Interviewer: What chemical problem does this site pose?

Designer: The target, a DUF4176 domain-containing protein from Bacillales, offers a surface made mostly of loops, where hydrophobic side chains lie among amides, charges and exposed backbone. A binder has to cover the greasy parts while giving partners to the polar groups it takes away from water. All structures and binding effects here are inferred by computation, not observed.

Interviewer: The target sequence is: MNEQFQSRSIDKGNDLLPIGTVLKIDGVEPFIMIYGRKQNQVDGDGKMWDYVGCPYPQGHLSTNTNLFFQHEDIAEVVFKGFETEGELAFRKELDRLLATKDV

The starting binder, a nanobody numbered sequentially along its chain, is: DVQLVESGGGLVQAGGSLRLSCAASGFTFSDYWMYWGRQAPGKGREWVSGIMSDGLVKAYASSVKGRFTISRDNAKNTLYLQMNNLKPEDTALYYCARSNSFKPRGSGLDYWGQGTQVTVSS

Computed backbone of the complex, before any changes:
């Protein structure tokens, strides 16, 4: 059953990973699941984060369970999220908007 | 109103262990991420470890990973740091802090409390 879904480590590549991706961050326990992308944090420094994650398998239990991180923080992709035409189109739209933004 | 009181520091020989505590009051402890930081003499503040509000996510600086263990007891409003295999470079004032969020790299975290001194002799 789970052998099809417990594949080997996946190359994270250079592209933004899809929602639902489960990953490992060095120094962080446990696995982290991506549920948001390209978010600003309310802390006031204006920094754009590639990802917002939550613990796996517990998920997003409250606003206090958010982890903000960058693509470079990812040590290992355990499961790549589901990629539909909509996901790929949205990823392209995010790239377009951020590439033309100059504020 | 908000108070964080660190304790458990002291003088210990290299290779030894200490357990730090941080007693929290004046806020709902279980709603916050908690952190340990340290400051060695003549150096800047260094993030050490963090733990999610319910304890499910823990993070460690590379300099302490495998030697230190962060934990919390929400029923007692207390944060802990178990420090094993202590080294002279661990000598510092240790303090705890809170935040409504956690960042895996720990940069820019504020601290609360007066701190507890840990001194590791060789």

How do they meet?

Designer: The binder's CDR1 hydrogen-bonds to target N64. CDR2 lies against target P30 and P55, and binder K58 and Y60 pair backbones with target E29 and G27. CDR3 reaches target Q41, L67 and D73. This is our initial working design.

Interviewer: Does the design with K58S and A59P bind less well than that?

Designer: Yes, far less well in the prediction. In the working design, these CDR2 residues supply the backbone bond to target E29 and contact with target V28. The variant has no reliable placement. Proline restricts the backbone and might distort this stretch, but the mutations aren't separated.

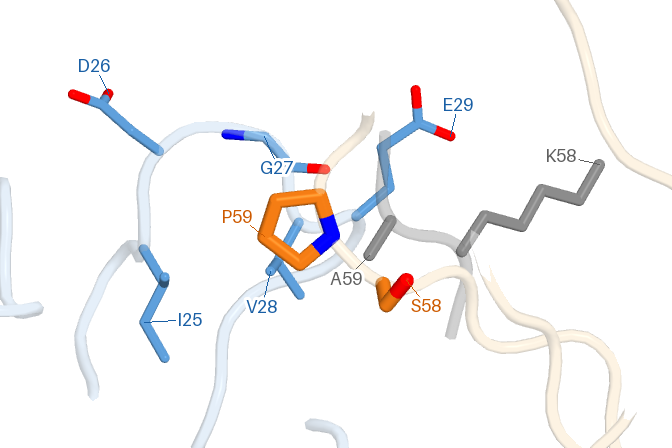
A59P and K58S, laid onto the earlier pose near target I25 to E29, with old side chains gray, new ones orange and target residues blue. Dashes in these pictures mark polar contacts in a single prediction; the text counts only contacts that most of the models share.

Interviewer: True or false: K103S would outperform the working design.

Designer: True, it is predicted to bind better. In CDR3, lysine only grazes target Q41, whereas serine rests against target W49. Binder F102 also gains a backbone hydrogen bond to target Q41, though some CDR2 packing is lost. A short side chain may let the loop settle closer. K103S joins the working design.

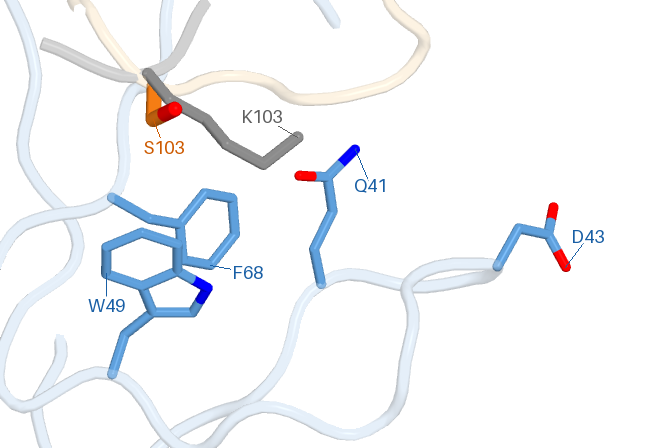
K103S with target Q41, D43, W49 and F68.

Interviewer: Do M52Y, V57N and F102E together hurt binding?

Designer: Yes, the predicted damage is large. In CDR2, M52 contacts target T65, N66 and L67, and V57 contacts target P30 and P55. In CDR3, F102 lies against target Q41, N66 and F68. The variant can't be placed with confidence, so extra bulk, lost hydrophobic surface and a new charge all remain suspects.

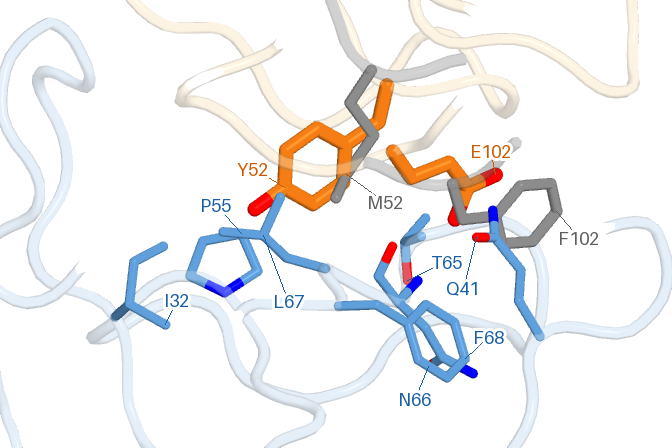
F102E and M52Y with target Q41, T65, N66, L67 and F68.

Interviewer: Is the design with D31N, S53Q and S103W affinity-enhancing, affinity-reducing or neutral?

Designer: Strongly affinity-reducing, as modelled. CDR1 position 31 loses its faint touch on target N64. In CDR2, glutamine merely leans on that residue, where S53 hydrogen-bonds to its backbone. Tryptophan at 103 loses target W49, and binder F102 loses its backbone bonds to target Q41 and F68. Bulk may displace CDR3, though no single mutation can be blamed.

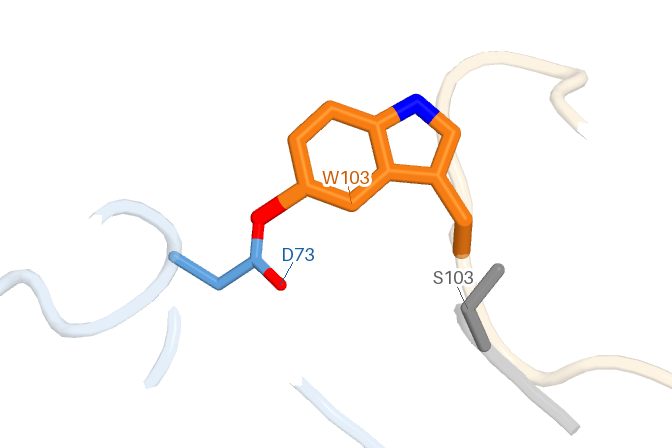
S103W near target D73, with the old binder laid onto the new pose.

Interviewer: Is A59M with S103N favourable or unfavourable?

Designer: Very unfavourable for predicted binding. Methionine makes fuller contact with target V28 than alanine does, but asparagine lets go of target W49. Binder F102 shifts toward target I25, V28 and L67 and loses its bond to target Q41. I infer that the disturbance to CDR3 outweighs the added packing.

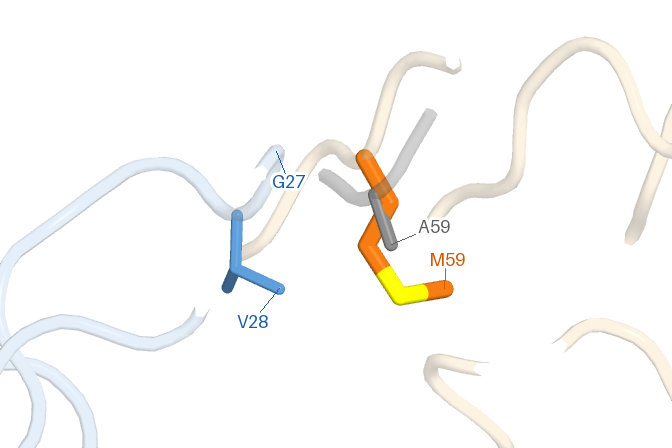
A59M with target G27 and V28.

Interviewer: Does the D54N design bind less well than the working design?

Designer: Yes, it is expected to bind much less well. This CDR2 residue trades a glancing contact with target T65 for one with target L61. CDR1 gains hydrogen bonds to target N64, while binder L56 loses target P55 and binder N100 loses its bond to target Q41. These shifts don't explain so large a drop.

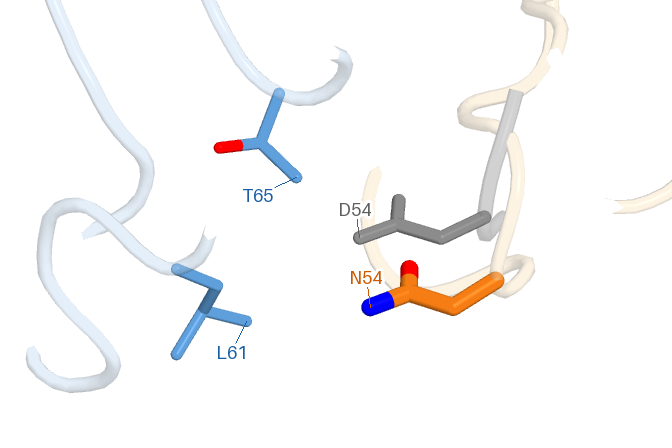
D54N with target L61 and T65.

Interviewer: True or false: V57I would outperform the working design.

Designer: False, it is predicted to underperform. Isoleucine keeps valine's contacts with target P30 and P55 and adds target I32 and L67, yet binder S103 loses target W49. Extra bulk under CDR2 may cost CDR3 its fit, so more local contact needn't mean a better interface.

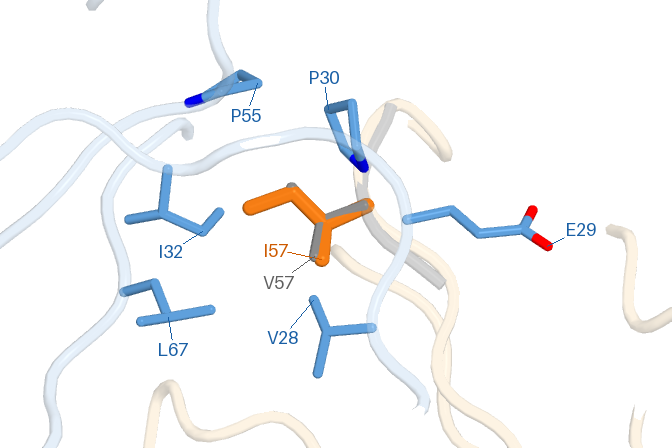
V57I with target P30, I32, P55 and L67.

Interviewer: Does S53Y with P104W hurt binding?

Designer: Yes, severely, according to the prediction. Binder S53 bonds to the backbone of target N64, and P104 in CDR3 sits against target V28 and L67. With large aromatics at both positions, no dependable pose emerges. Crowding or the loss of proline's stiffness could be responsible.

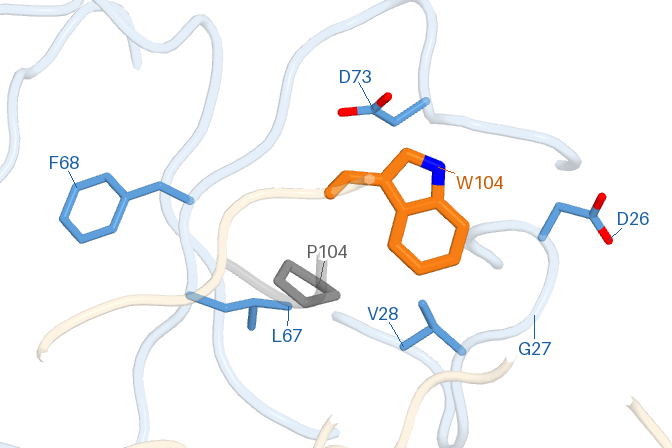
P104W, laid onto the earlier pose, with target V28, L67, F68 and D73.

Interviewer: How would you classify S53L with P104M?

Designer: As sharply reducing computed affinity. Leucine's side chain cannot make serine's hydrogen bond to target N64. Methionine leaves proline's site for target I25, F69 and D73 and pairs backbones with target F68, while binder W33 loses target L67. That suggests a rearranged interface whose new contacts don't repay the losses.

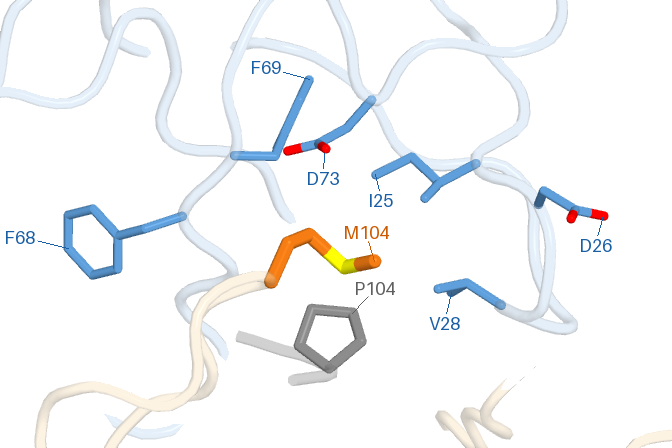
P104M with target I25, F68, F69 and D73, the old binder laid onto the new pose.

Interviewer: Is D54N with F102Q favourable or unfavourable?

Designer: Favourable in the prediction. Glutamine keeps phenylalanine's packing and backbone bonds with target Q41 and F68, and adds a hydrogen bond to the backbone of target T63. Position 54 still just brushes target T65. Since D54N alone fares badly, the comparison credits F102Q, at least alongside N54, probably because an amide suits these polar surroundings. Both mutations enter the working design.

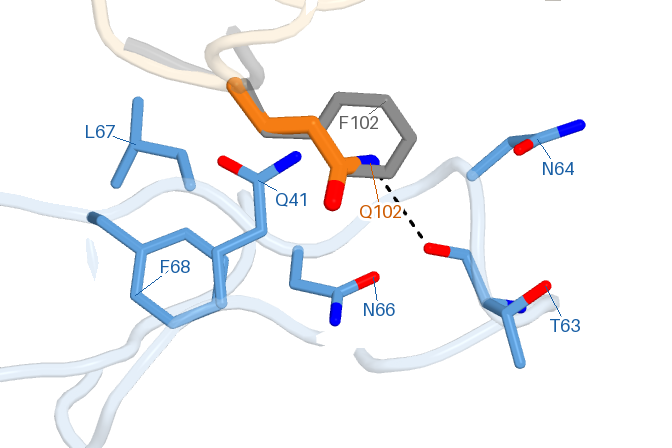
F102Q with target Q41, T63, N66 and F68.

Interviewer: Does a design with M52L, N54G and L56I bind less well?

Designer: Yes, its modelled binding is far weaker. Within CDR2, position 52 still meets target T65, position 56 still meets target P55 and Q58, and position 54 loses only a marginal touch. The contacts don't account for the result, though glycine's flexibility or the altered branching might.

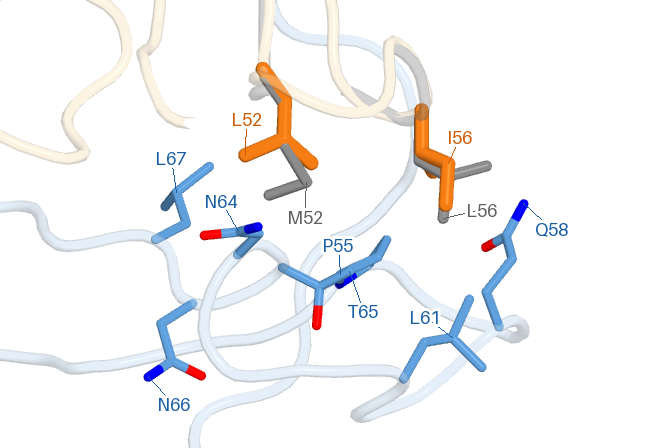
L56I and M52L with target P55, Q58 and T65.

Interviewer: True or false: V57I with N100G would beat the working design.

Designer: False, it is predicted to fall far short. Isoleucine again adds target I32 and L67, and binder S103 again loses target W49. Glycine at 100 preserves the backbone bond to target Q41 but may loosen CDR3. Its own share isn't isolated.

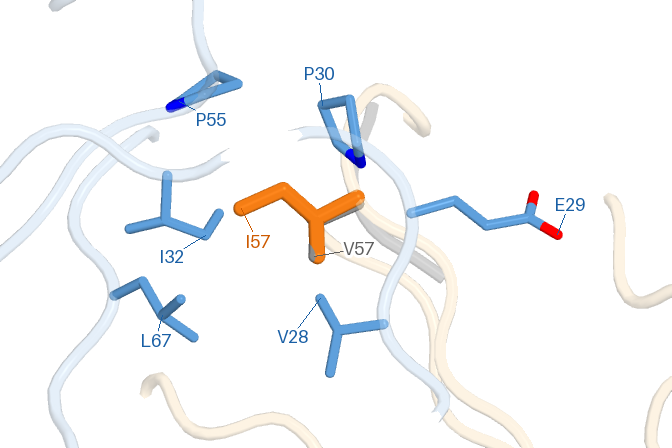
V57I among target V28, P30, I32, P55 and L67.

Interviewer: Does S103T hurt binding?

Designer: No, predicted binding is essentially unchanged. Threonine retains the contact with target W49 and also reaches target F68. There seems to be room for its extra methyl group but no clear reward, so the working design keeps serine.

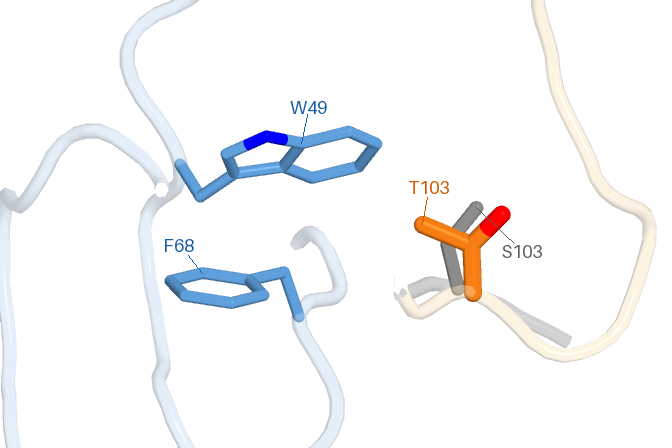
S103T with target W49 and F68.

Interviewer: Is S53Y alone affinity-enhancing, affinity-reducing or neutral?

Designer: Affinity-reducing, as computed. Tyrosine lies against target N64 and T65 and hydrogen-bonds to target S62, but gives up serine's bond to the backbone of target N64. That short-range bond apparently suits this loop better than a ring with a distant hydroxyl.

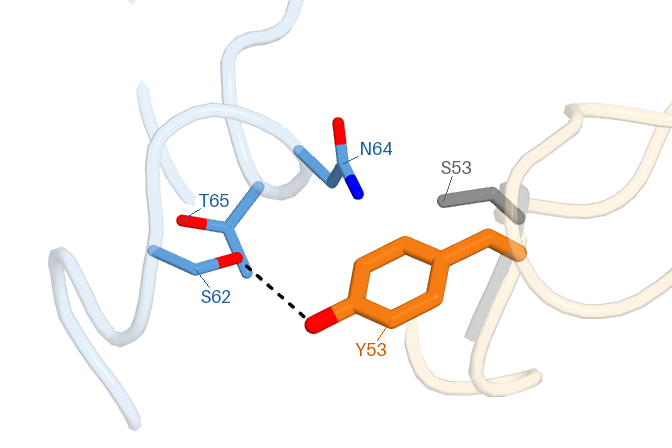
S53Y with target S62, N64 and T65.

Interviewer: Are S101V, Q102N and S107E together favourable or unfavourable?

Designer: Favourable for predicted binding. Both CDR3 serines only skim the target, whereas valine packs against target W49 and glutamate forms a salt bridge with target K47. Asparagine at 102 keeps the backbone bonds and swaps glutamine's hydrogen bond to target T63 for one to target N66. Binder R105 also gains a bond to the backbone of target D26. Any of these could contribute, and all three mutations are carried forward.

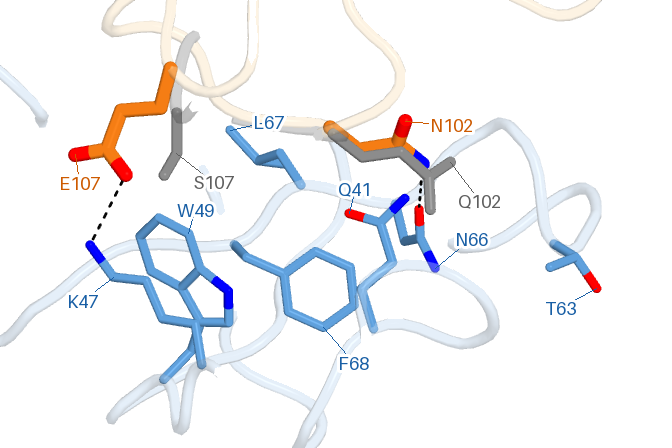
Q102N and S107E with target Q41, K47, W49, T63, N66 and F68.

Interviewer: Does N102G bind less well than the working design?

Designer: Yes, the expected loss is large. Glycine still pairs backbones with target F68, but loses asparagine's packing and its bonds to target Q41 and N66. Binder P104 also comes off target V28. The side chain likely both grips the target and steadies the loop, and asparagine stays.

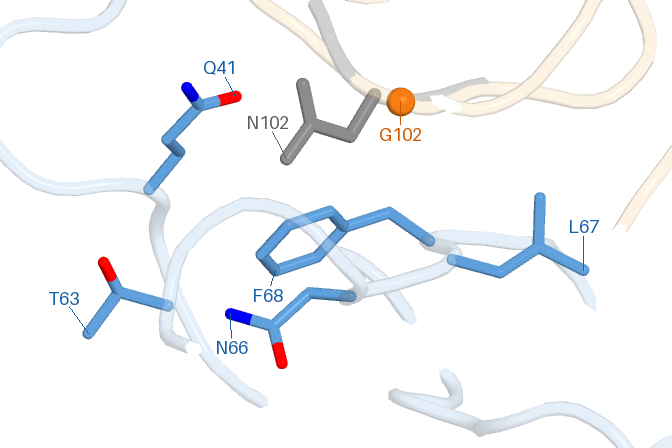
N102G with target Q41, N66 and F68.

Interviewer: Which design is best overall?

Designer: The one that differs from the start by D54N, S101V, F102N, K103S and S107E. It is predicted to bind far better than the start, with a confidently modelled interface. Its sequence is: DVQLVESGGGLVQAGGSLRLSCAASGFTFSDYWMYWGRQAPGKGREWVSGIMSNGLVKAYASSVKGRFTISRDNAKNTLYLQMNNLKPEDTALYYCARSNVNSPRGEGLDYWGQGTQVTVSS

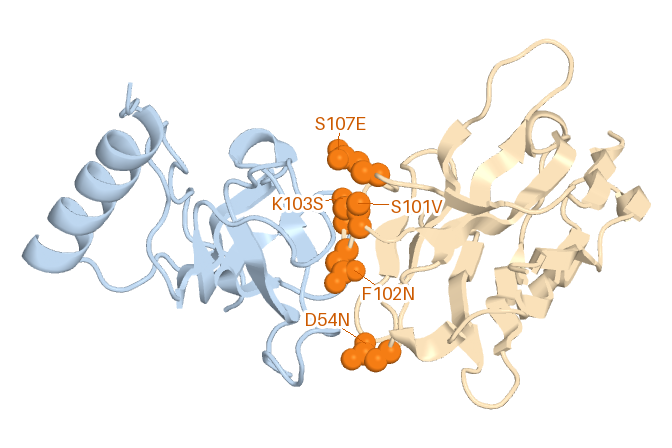
The final complex, with the target pale blue, the binder pale orange and side chains that differ from the start as orange spheres.

Interviewer: What does this target want from a binder?

Designer: The predictions favor a CDR3 whose backbone bonds to target Q41 and F68, with an amide side chain at 102 and a small serine or threonine at 103 beside target W49. They also favor, as part of a combination, valine at 101 and glutamate at 107 facing target K47. Binder P104 covers target V28 and L67, and binder R105 pairs with target D73.

Around CDR2, they favor serine at 53 for the backbone of target N64 and valine at 57 against target P30 and P55, while preserving the packing of binder M52 and L56 and the backbone pairing of binder K58 and Y60. They argue against extra bulk at 53 or 57, lysine at 103, glycine at 102, and D54N while 102 is phenylalanine. Proline at 59 and replacements for P104 also look risky, though that evidence comes only from combined mutations.